Researcher: The target is bacterial shikimate kinase: MMRNIIIVGLKGTNKAEIGKYLANSLKMQFIDTEEMMEKASGLDLSELLKKIGEKQFRSLENSTIEKISDLSGAVIVAGGGCILNRKNREILKKNGWIVNLVTSKIEIEENKFKEETSRLLNQWNQVFQSAKGILNLKTPSFQAADTIIEVTDFSVEEIAQKIIKNYRRGGINLD

The starting design is a 64-residue minibinder: MRELLREFRRLLRRATRLVAKLIAIQRSGAKGYPAGRAAFDRYLAEFIDTSEQIDEVIFRISLQ

Modelled complex:
């Protein structure tokens, strides 16, 4: 049984580059669900969200995930918010191993807010790590991901190699 | 953006408090009692809900 590798993460985690590197290294098909949404709409994700609103954005995301529900042995990149929806999680976990990429650095167009945003992300990462030891399989974020990898200040290759190592061990990483 | 960061700060304070409560219950052994287990489950449910809201705010910030 060949499981998919599901990479979720926000803008700034290099998930597409990491996914492409993984797919090439493992000789697996590469699928980017965010590119699928952009192609279907003709808009980038930011423009799409503004145009159709959050409810319809999540609906399009759900239908996109359903289109790839029968795949196996693929590297699939998806948006960080997609796994908050239970149906998406169930589809992705059925045939897949989910890696959630997290970062303390997020790309911000306005420099005024960059420092505060980075500080808050660091604090959230710290809270998240503290909760990890007391939460077995409980939060949707924690339960939706089979492993969580901090990507801040690591190269695409370094993260991809960590993912490959964990995948070959059966895909469970308690770090 | 200013409003999203304000919400992030509020949610993060709530999440931090909830984790502290969960850790305190775990360290005290109070989960061994029905009332302690019920409190732990309630705070955990609140933490899950708060973490989902934080993830949504982070997503909204990432699209700015």
């Amino acid at each position: 049984m060949m499981r998919n590798i599901i990479i979720v993460g926000l803008k700034g985690t290099n998930k597409a580059e990491i996914g492409k590197y993984l797919a090439n290294s493992l000789k697996m098909q590469f699928i980017d669900t965010e590119e699928m949404m952009e192609k279907a709409s003709g808009l980038d994700l930011s423009e799409l969200l503004k145009k159709i609103g959050e409810k319809q954005f999540r609906s399009l995301e759900n239908s996109t995930i359903e289109k790839i529900s029968d795949l196996s042995g693929a590297v699939i990149v998806a948006g960080g918010g997609c796994i908050l929806n239970r149906k998406n999680r169930e589809i992705l976990k059925k045939n897949g191993w989910i890696v959630n990429l997290v970062t303390s650095k997020i790309e911000i167009e306005e420099n005024k807010f960059k420092e505060e945003t980075s500080r808050l992300l660091n604090q959230w990462n710290q809270v998240f790590q503290s909760a990890k030891g007391i939460l077995n399989l409980k939060t949707p974020s924690f339960q939706a991901a089979d492993t969580i990898i901090e990507v801040t200040d690591f190269s695409v290759e370094e993260i991809a190699q960590k993912i490959i190592k964990n995948y070959r061990r059966g895909g469970i990483n308690l770090d | 953006m200013r409003e999203l960061l304000r919400e992030f700060r509020r949610l993060l304070r709530r999440a931090t408090r909830l984790v502290a409560k969960l850790i305190a219950i775990q360290r005290s052994g109070a989960k061994g009692y029905p009332a302690g287990r019920a409190a732990f489950d309630r705070y955990l449910a609140e933490f899950i809900d708060t973490s989902e809201q934080i993830d949504e705010v982070i997503f909204r910030i990432s699209l700015q």

All structures and binding effects here are computed, and would need confirming by experiment.

The first trial makes S51K, E52D and S62D. Binder Ser51 rests on target Trp124, Glu52 on target Leu84 and Pro140, and Ser62 grazes target Lys11. Is predicted binding increased, decreased or unchanged?

Modeller: Essentially unchanged, so the starting design remains the parent sequence. Binder Lys51 adds target Phe128, and Asp62 gains target Leu10 and a hydrogen bond to Lys11, while binder Asp52 loses most of its contact. Gains and losses may cancel.

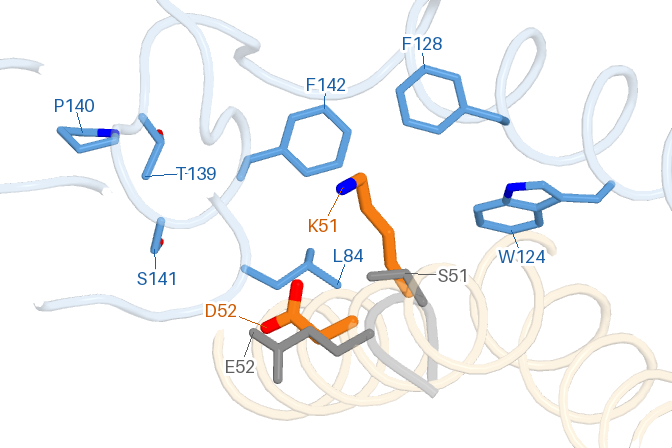
S51K and E52D, with old side chains gray, new ones orange, and target residues including Leu84, Trp124 and Phe128 blue. Only one of the repeated predictions is pictured each time, with dashes for its possible hydrogen bonds; the text goes by what most predictions agree on, which may be fewer bonds.

Researcher: Binder Ile48 has no steady partner, and Ile54 lies against target Trp124. What happens to binding with I48S and I54T?

Modeller: It is predicted to stay put, and neither is kept. Threonine still reaches target Trp124, suggesting that a smaller branched side chain suffices there.

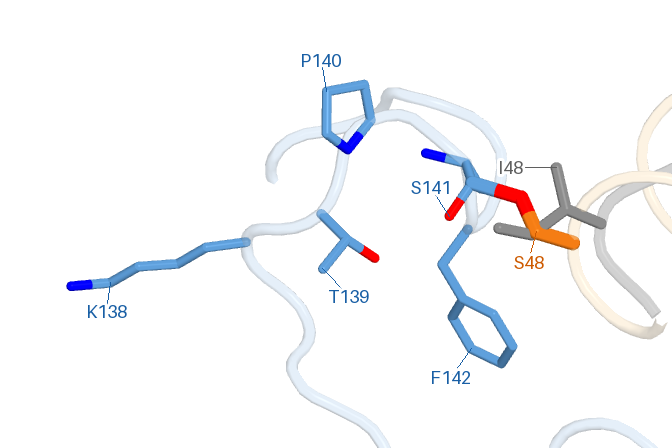
I48S beside target residues Lys138 through Phe142.

Researcher: Binder Arg2 touches target Phe113 near the similarly charged Lys112, and binder Leu5 contacts target Phe113, Glu116 and Thr117. True or false: R2Y with L5H weakens binding.

Modeller: True, predicted binding weakens, and both are dropped. Binder Tyr2 finds no steady contact, although His5 hydrogen-bonds to target Thr117 and the Phe113 backbone. Those bonds may not repay the lost packing and the cost of burying a polar ring.

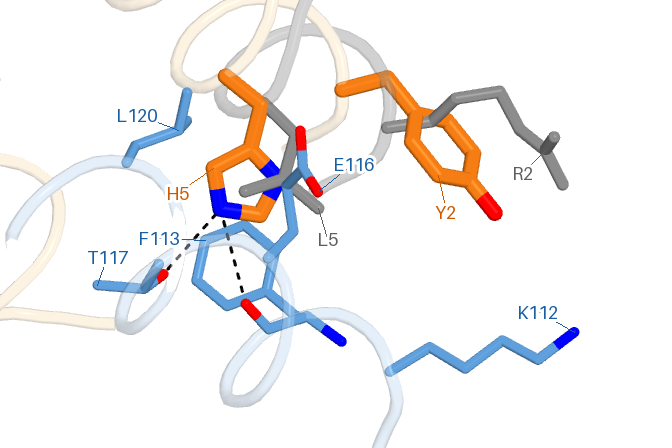
R2Y and L5H near target Lys112, Phe113 and Thr117.

Researcher: Binder Leu44 meets target Leu135, and Ser51 meets target Trp124. How would you classify the effect of L44K with S51A?

Modeller: Predicted binding is about unchanged, so the parent sequence stands. Binder Lys44 retains target Leu135, perhaps through its hydrocarbon stem, and Ala51 adds target Phe142.

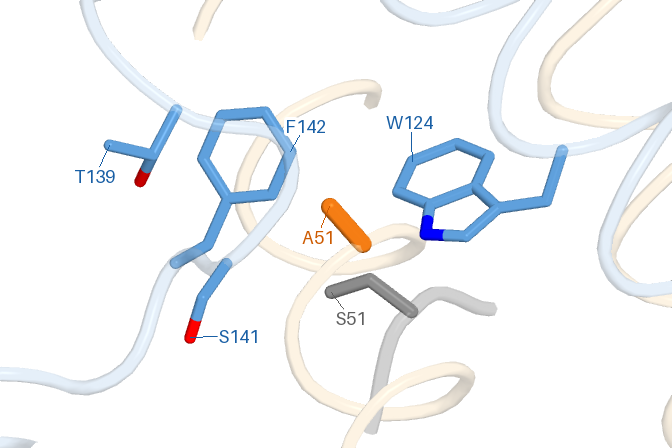
S51A near target Trp124 and Phe142.

Researcher: Binder Phe8 sits against target Leu120, Leu121 and Trp124. Binder Val19 only brushes target Val127, Ser130 and Ala131, as Ser62 does target Lys11. What happens with F8W, V19H and S62D?

Modeller: Predicted binding goes up, and this becomes the parent sequence. Binder Trp8 trades target Trp124 for Ile106 and Thr117. Binder His19 hydrogen-bonds to target Ser130 and the Ala131 backbone, while binder Asp62 contacts target Leu10 and hydrogen-bonds with Lys11. Both the broader ring and the polar bonds could help, but their effects are not separated.

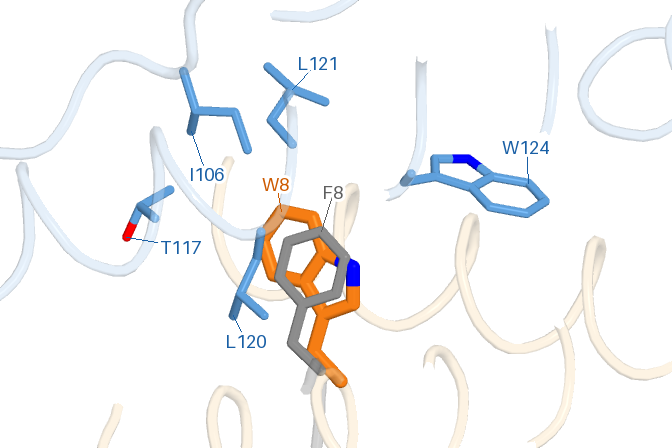
F8W among target Ile106, Thr117, Leu120, Leu121 and Trp124.

Researcher: Binder Gln26 hydrogen-bonds to the backbone of target Ile134, and Glu56 skims target Leu84. True or false: Q26V with E56H makes a weaker binder.

Modeller: False; modelled binding barely shifts, and neither is retained. Valine cannot make that hydrogen bond, while histidine settles against target Leu84. The bond may be dispensable, or its loss offset.

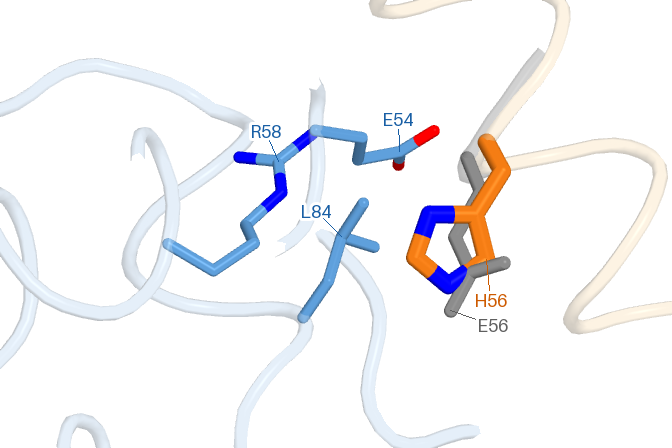
E56H near target Glu54, Arg58 and Leu84.

Researcher: Q26I and R60H replace that same glutamine and binder Arg60, which forms a salt bridge with target Glu54. Is binding increased, decreased or unchanged?

Modeller: About unchanged in the prediction, so the parent sequence stays. Binder Ile26 makes only glancing contact, and His60 shifts to target Leu49. Neither lost polar interaction appears essential, perhaps because water competes for both.

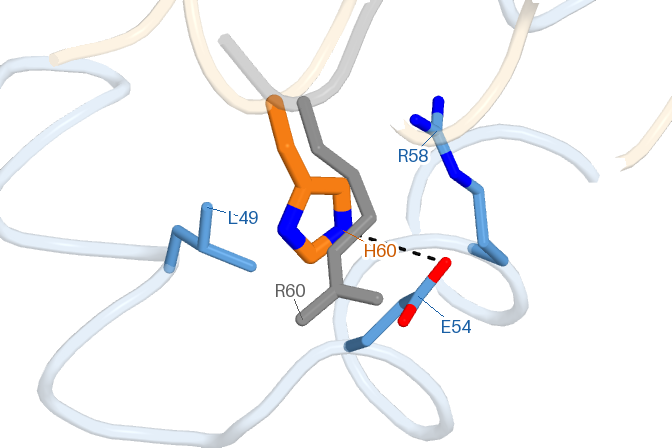
R60H near target Leu49, Glu54 and Arg58.

Researcher: Binder Trp8 contacts target Ile106, Thr117, Leu120 and Leu121, and the backbone of binder Gln64 hydrogen-bonds to target Ser46. What happens with W8T and Q64V?

Modeller: Predicted binding falls sharply, and the pair is discarded. Binder Thr8 keeps only target Leu120, and binder Val64 loses the hydrogen bond. Threonine is probably too small for this hydrophobic patch, though either mutation could contribute.

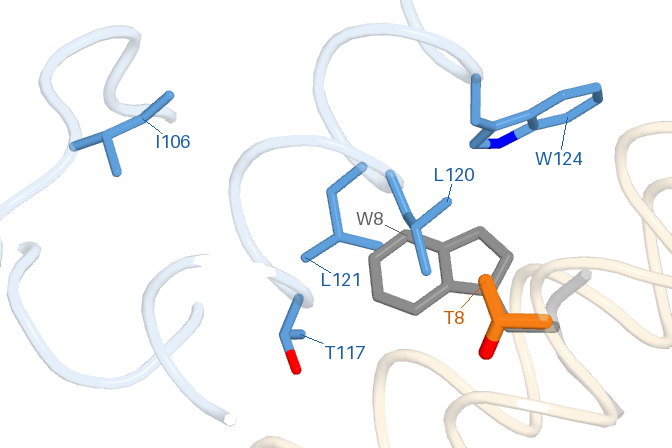
W8T among target Ile106, Thr117, Leu120 and Leu121.

Researcher: Binder Phe59 lies against target Leu10, Gly80, Gly81 and Leu84, while binder Arg60 pairs with target Glu54. True or false: F59W with R60N weakens binding.

Modeller: False; computed binding hardly moves, and neither carries forward. Tryptophan keeps those contacts and adds target Gly9, while asparagine gives up the salt bridge. The glycine-rich surface seems to accept either aromatic ring.

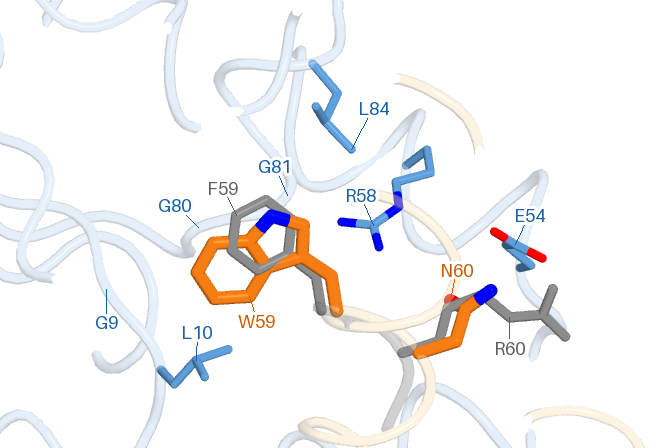
F59W and R60N near target Leu10, Glu54, Gly80 and Leu84.

Researcher: Next come W8F, H19N and E56R. Binder Trp8 covers the patch around target Leu120, His19 bonds to target Ser130 and Ala131, and binder Glu56 grazes target Leu84. How do you classify the effect?

Modeller: Predicted binding is roughly unchanged, leaving the parent sequence in place. Binder Phe8 contacts target Leu120, Leu121 and Trp124. Binder Asn19 preserves the bond to target Ser130, and the new arginine makes little contact. Position 8 may need aromatic bulk more than tryptophan specifically.

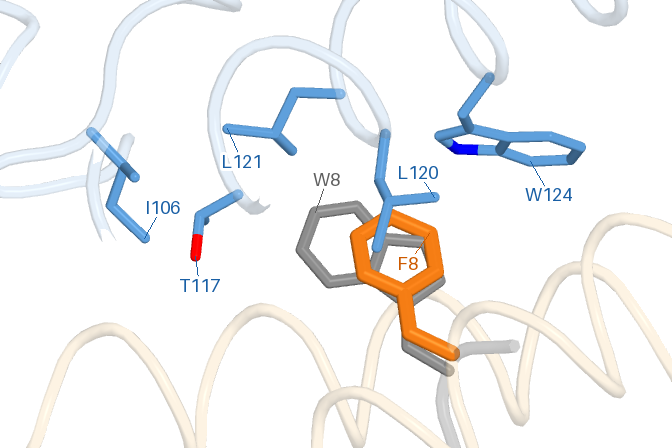
W8F among target Ile106, Leu120, Leu121 and Trp124.

Researcher: Binder Glu52 and Glu56 lightly touch target Pro140 and Leu84, respectively. What happens with E52N and E56R?

Modeller: Binding is expected to rise, and both enter the parent sequence. Binder Asn52 rests on target Phe142, while Arg56 only brushes target Glu54 and Leu84. These modest contacts explain little, though removing negative charge near target Glu54 might help.

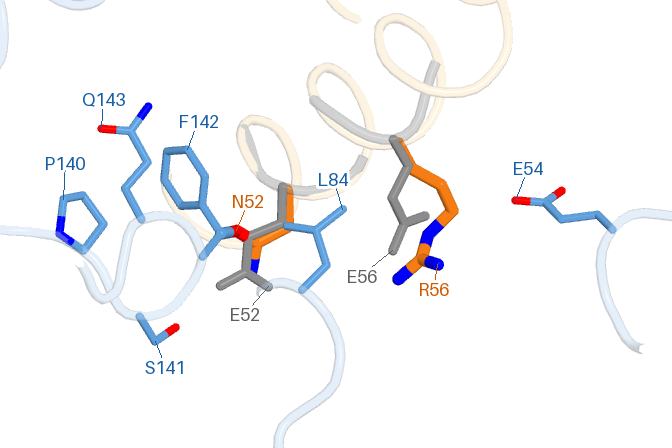
E52N and E56R near target Glu54, Leu84, Pro140 and Phe142.

Researcher: Binder Ser51 contacts target Trp124 and Phe142, and binder Asp55 contacts target Leu84. True or false: S51A with D55G weakens binding.

Modeller: False, it is predicted to strengthen, giving a new parent sequence. Binder Ala51 adds target Pro140, and Gly55 just grazes target Phe142. Binder Leu22 and Phe40 gain target Ile134, and binder Ile48 gains target Leu135, although binder His19 loses its hydrogen bonds. Smaller, less polar residues may let the helix settle against hydrophobic surface. S51A brings no predicted gain alongside L44K, so context or D55G may matter.

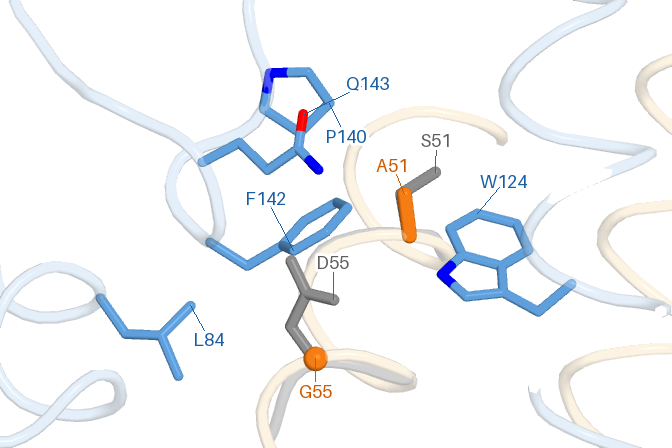
S51A and D55G near target Leu84, Trp124, Pro140 and Phe142.

Researcher: Binder Ala51 now touches target Trp124, Pro140 and Phe142, while binder Asn52 hydrogen-bonds to the target backbone at Ser141 and Phe142. With A51G and N52L, is binding increased, decreased or unchanged?

Modeller: Decreased, by prediction, so neither is kept. Glycine scarcely reaches the target, and leucine touches target Leu84, Ser141 and Phe142 without hydrogen bonding. Losing alanine's methyl group, asparagine's amide or both probably accounts for the drop.

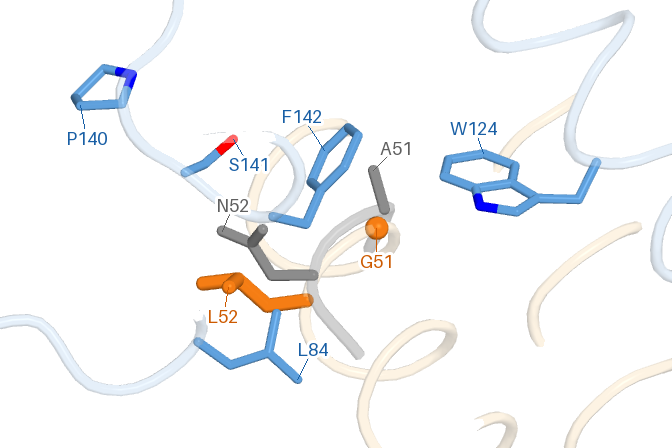
A51G and N52L near target Trp124, Ser141 and Phe142.

Researcher: Binder Phe47 spans target Trp124, Val127, Ala131 and Leu135, and binder Leu63 meets target Leu45, Leu49 and Phe57. What happens with F47V and L63M?

Modeller: Computed binding drops steeply, and the parent sequence stands. Methionine preserves leucine's contacts, but valine loses the ring's partners and reaches only target Phe142. Lost aromatic packing is the likelier cause, although F47V is not tested alone.

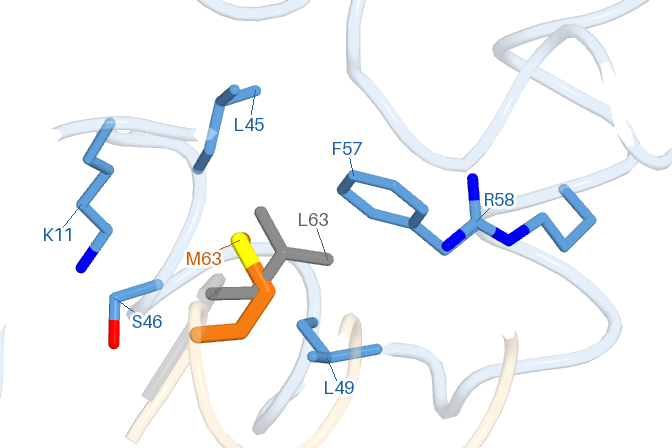
L63M near target Leu45, Ser46, Leu49 and Phe57.

Researcher: Binder Leu12 touches target Gln123 and Trp124, and binder Leu44 touches target Leu135. True or false: L12I with L44Y makes a weaker binder.

Modeller: False; predicted binding is much the same, and both are set aside. Isoleucine contacts target Leu120 and Trp124, while tyrosine meets target Leu137 and hydrogen-bonds to the Lys138 backbone. Both positions seem able to exchange partners at little cost.

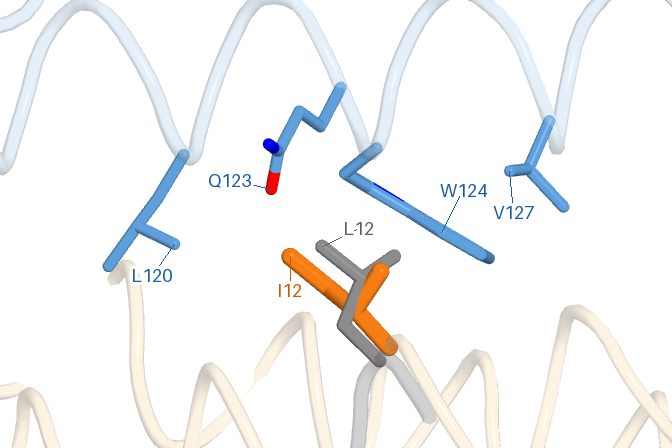
L12I near target Leu120, Gln123 and Trp124.

Researcher: Binder Met1 rests on target Phe113, and Asp62 contacts target Leu10 and hydrogen-bonds with Lys11. How would you classify M1F with D62I?

Modeller: Predicted binding is greatly decreased, and neither is kept. The binder cannot be placed reliably, so there are no new contacts to interpret. Losing aspartate's polar grip near target Lys11 is a plausible cause, but M1F could also contribute.

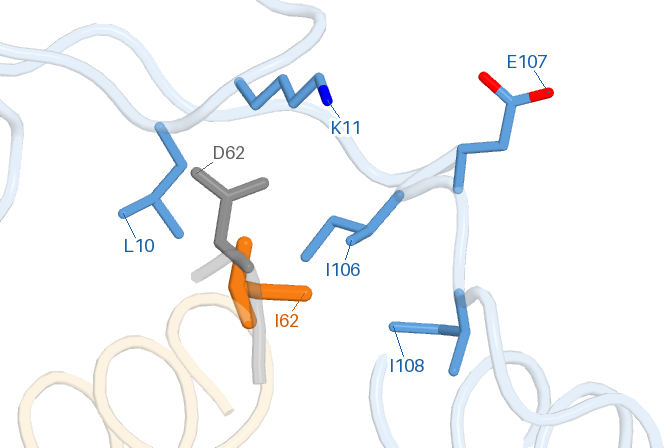
D62I near target Leu10, Lys11 and Ile106.

Researcher: Which design comes out best overall?

Modeller: The one carrying F8W, V19H, S51A, E52N, D55G, E56R and S62D. It is predicted to bind far better than the start, with a confidently modelled interface.

Its sequence is: MRELLREWRRLLRRATRLHAKLIAIQRSGAKGYPAGRAAFDRYLAEFIDTANQIGRVIFRIDLQ

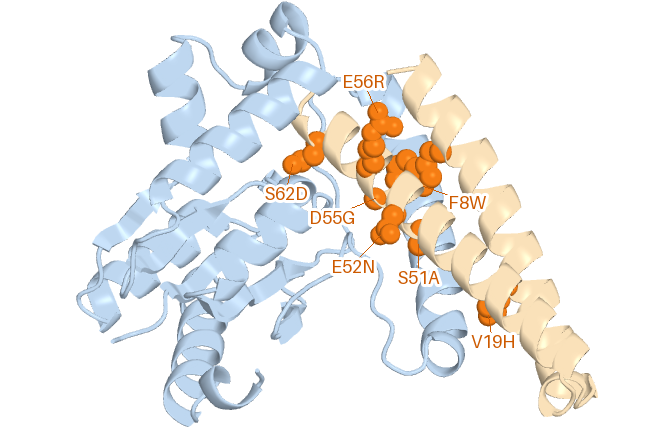
The final complex, with the target pale blue, the binder pale orange and side chains that differ from the start as orange spheres.

Researcher: What does this target want from a binder?

Modeller: The predictions favor aromatic rings at binder position 8, against target Leu120 and Leu121, and at 47, against target Trp124, Val127, Ala131 and Leu135. Position 59 accepts phenylalanine or tryptophan beside target Gly80 and Gly81.

They also favor alanine at binder position 51 together with glycine at 55, and polar groups where the target offers its backbone: binder Asn52 for target Ser141 and Phe142, and binder Asp62 for target Lys11. Binder Arg56 forms a salt bridge with target Glu54 in the final model, while binder positions 26, 44 and 60 appear tolerant.

Because the mutations come in groups, individual roles remain inferences. The predictions argue mainly against shrinking the rings at 8 and 47 or putting hydrophobic side chains at 52 and 62, and they also disfavor the variants with glycine at 51 or with R2Y and L5H together.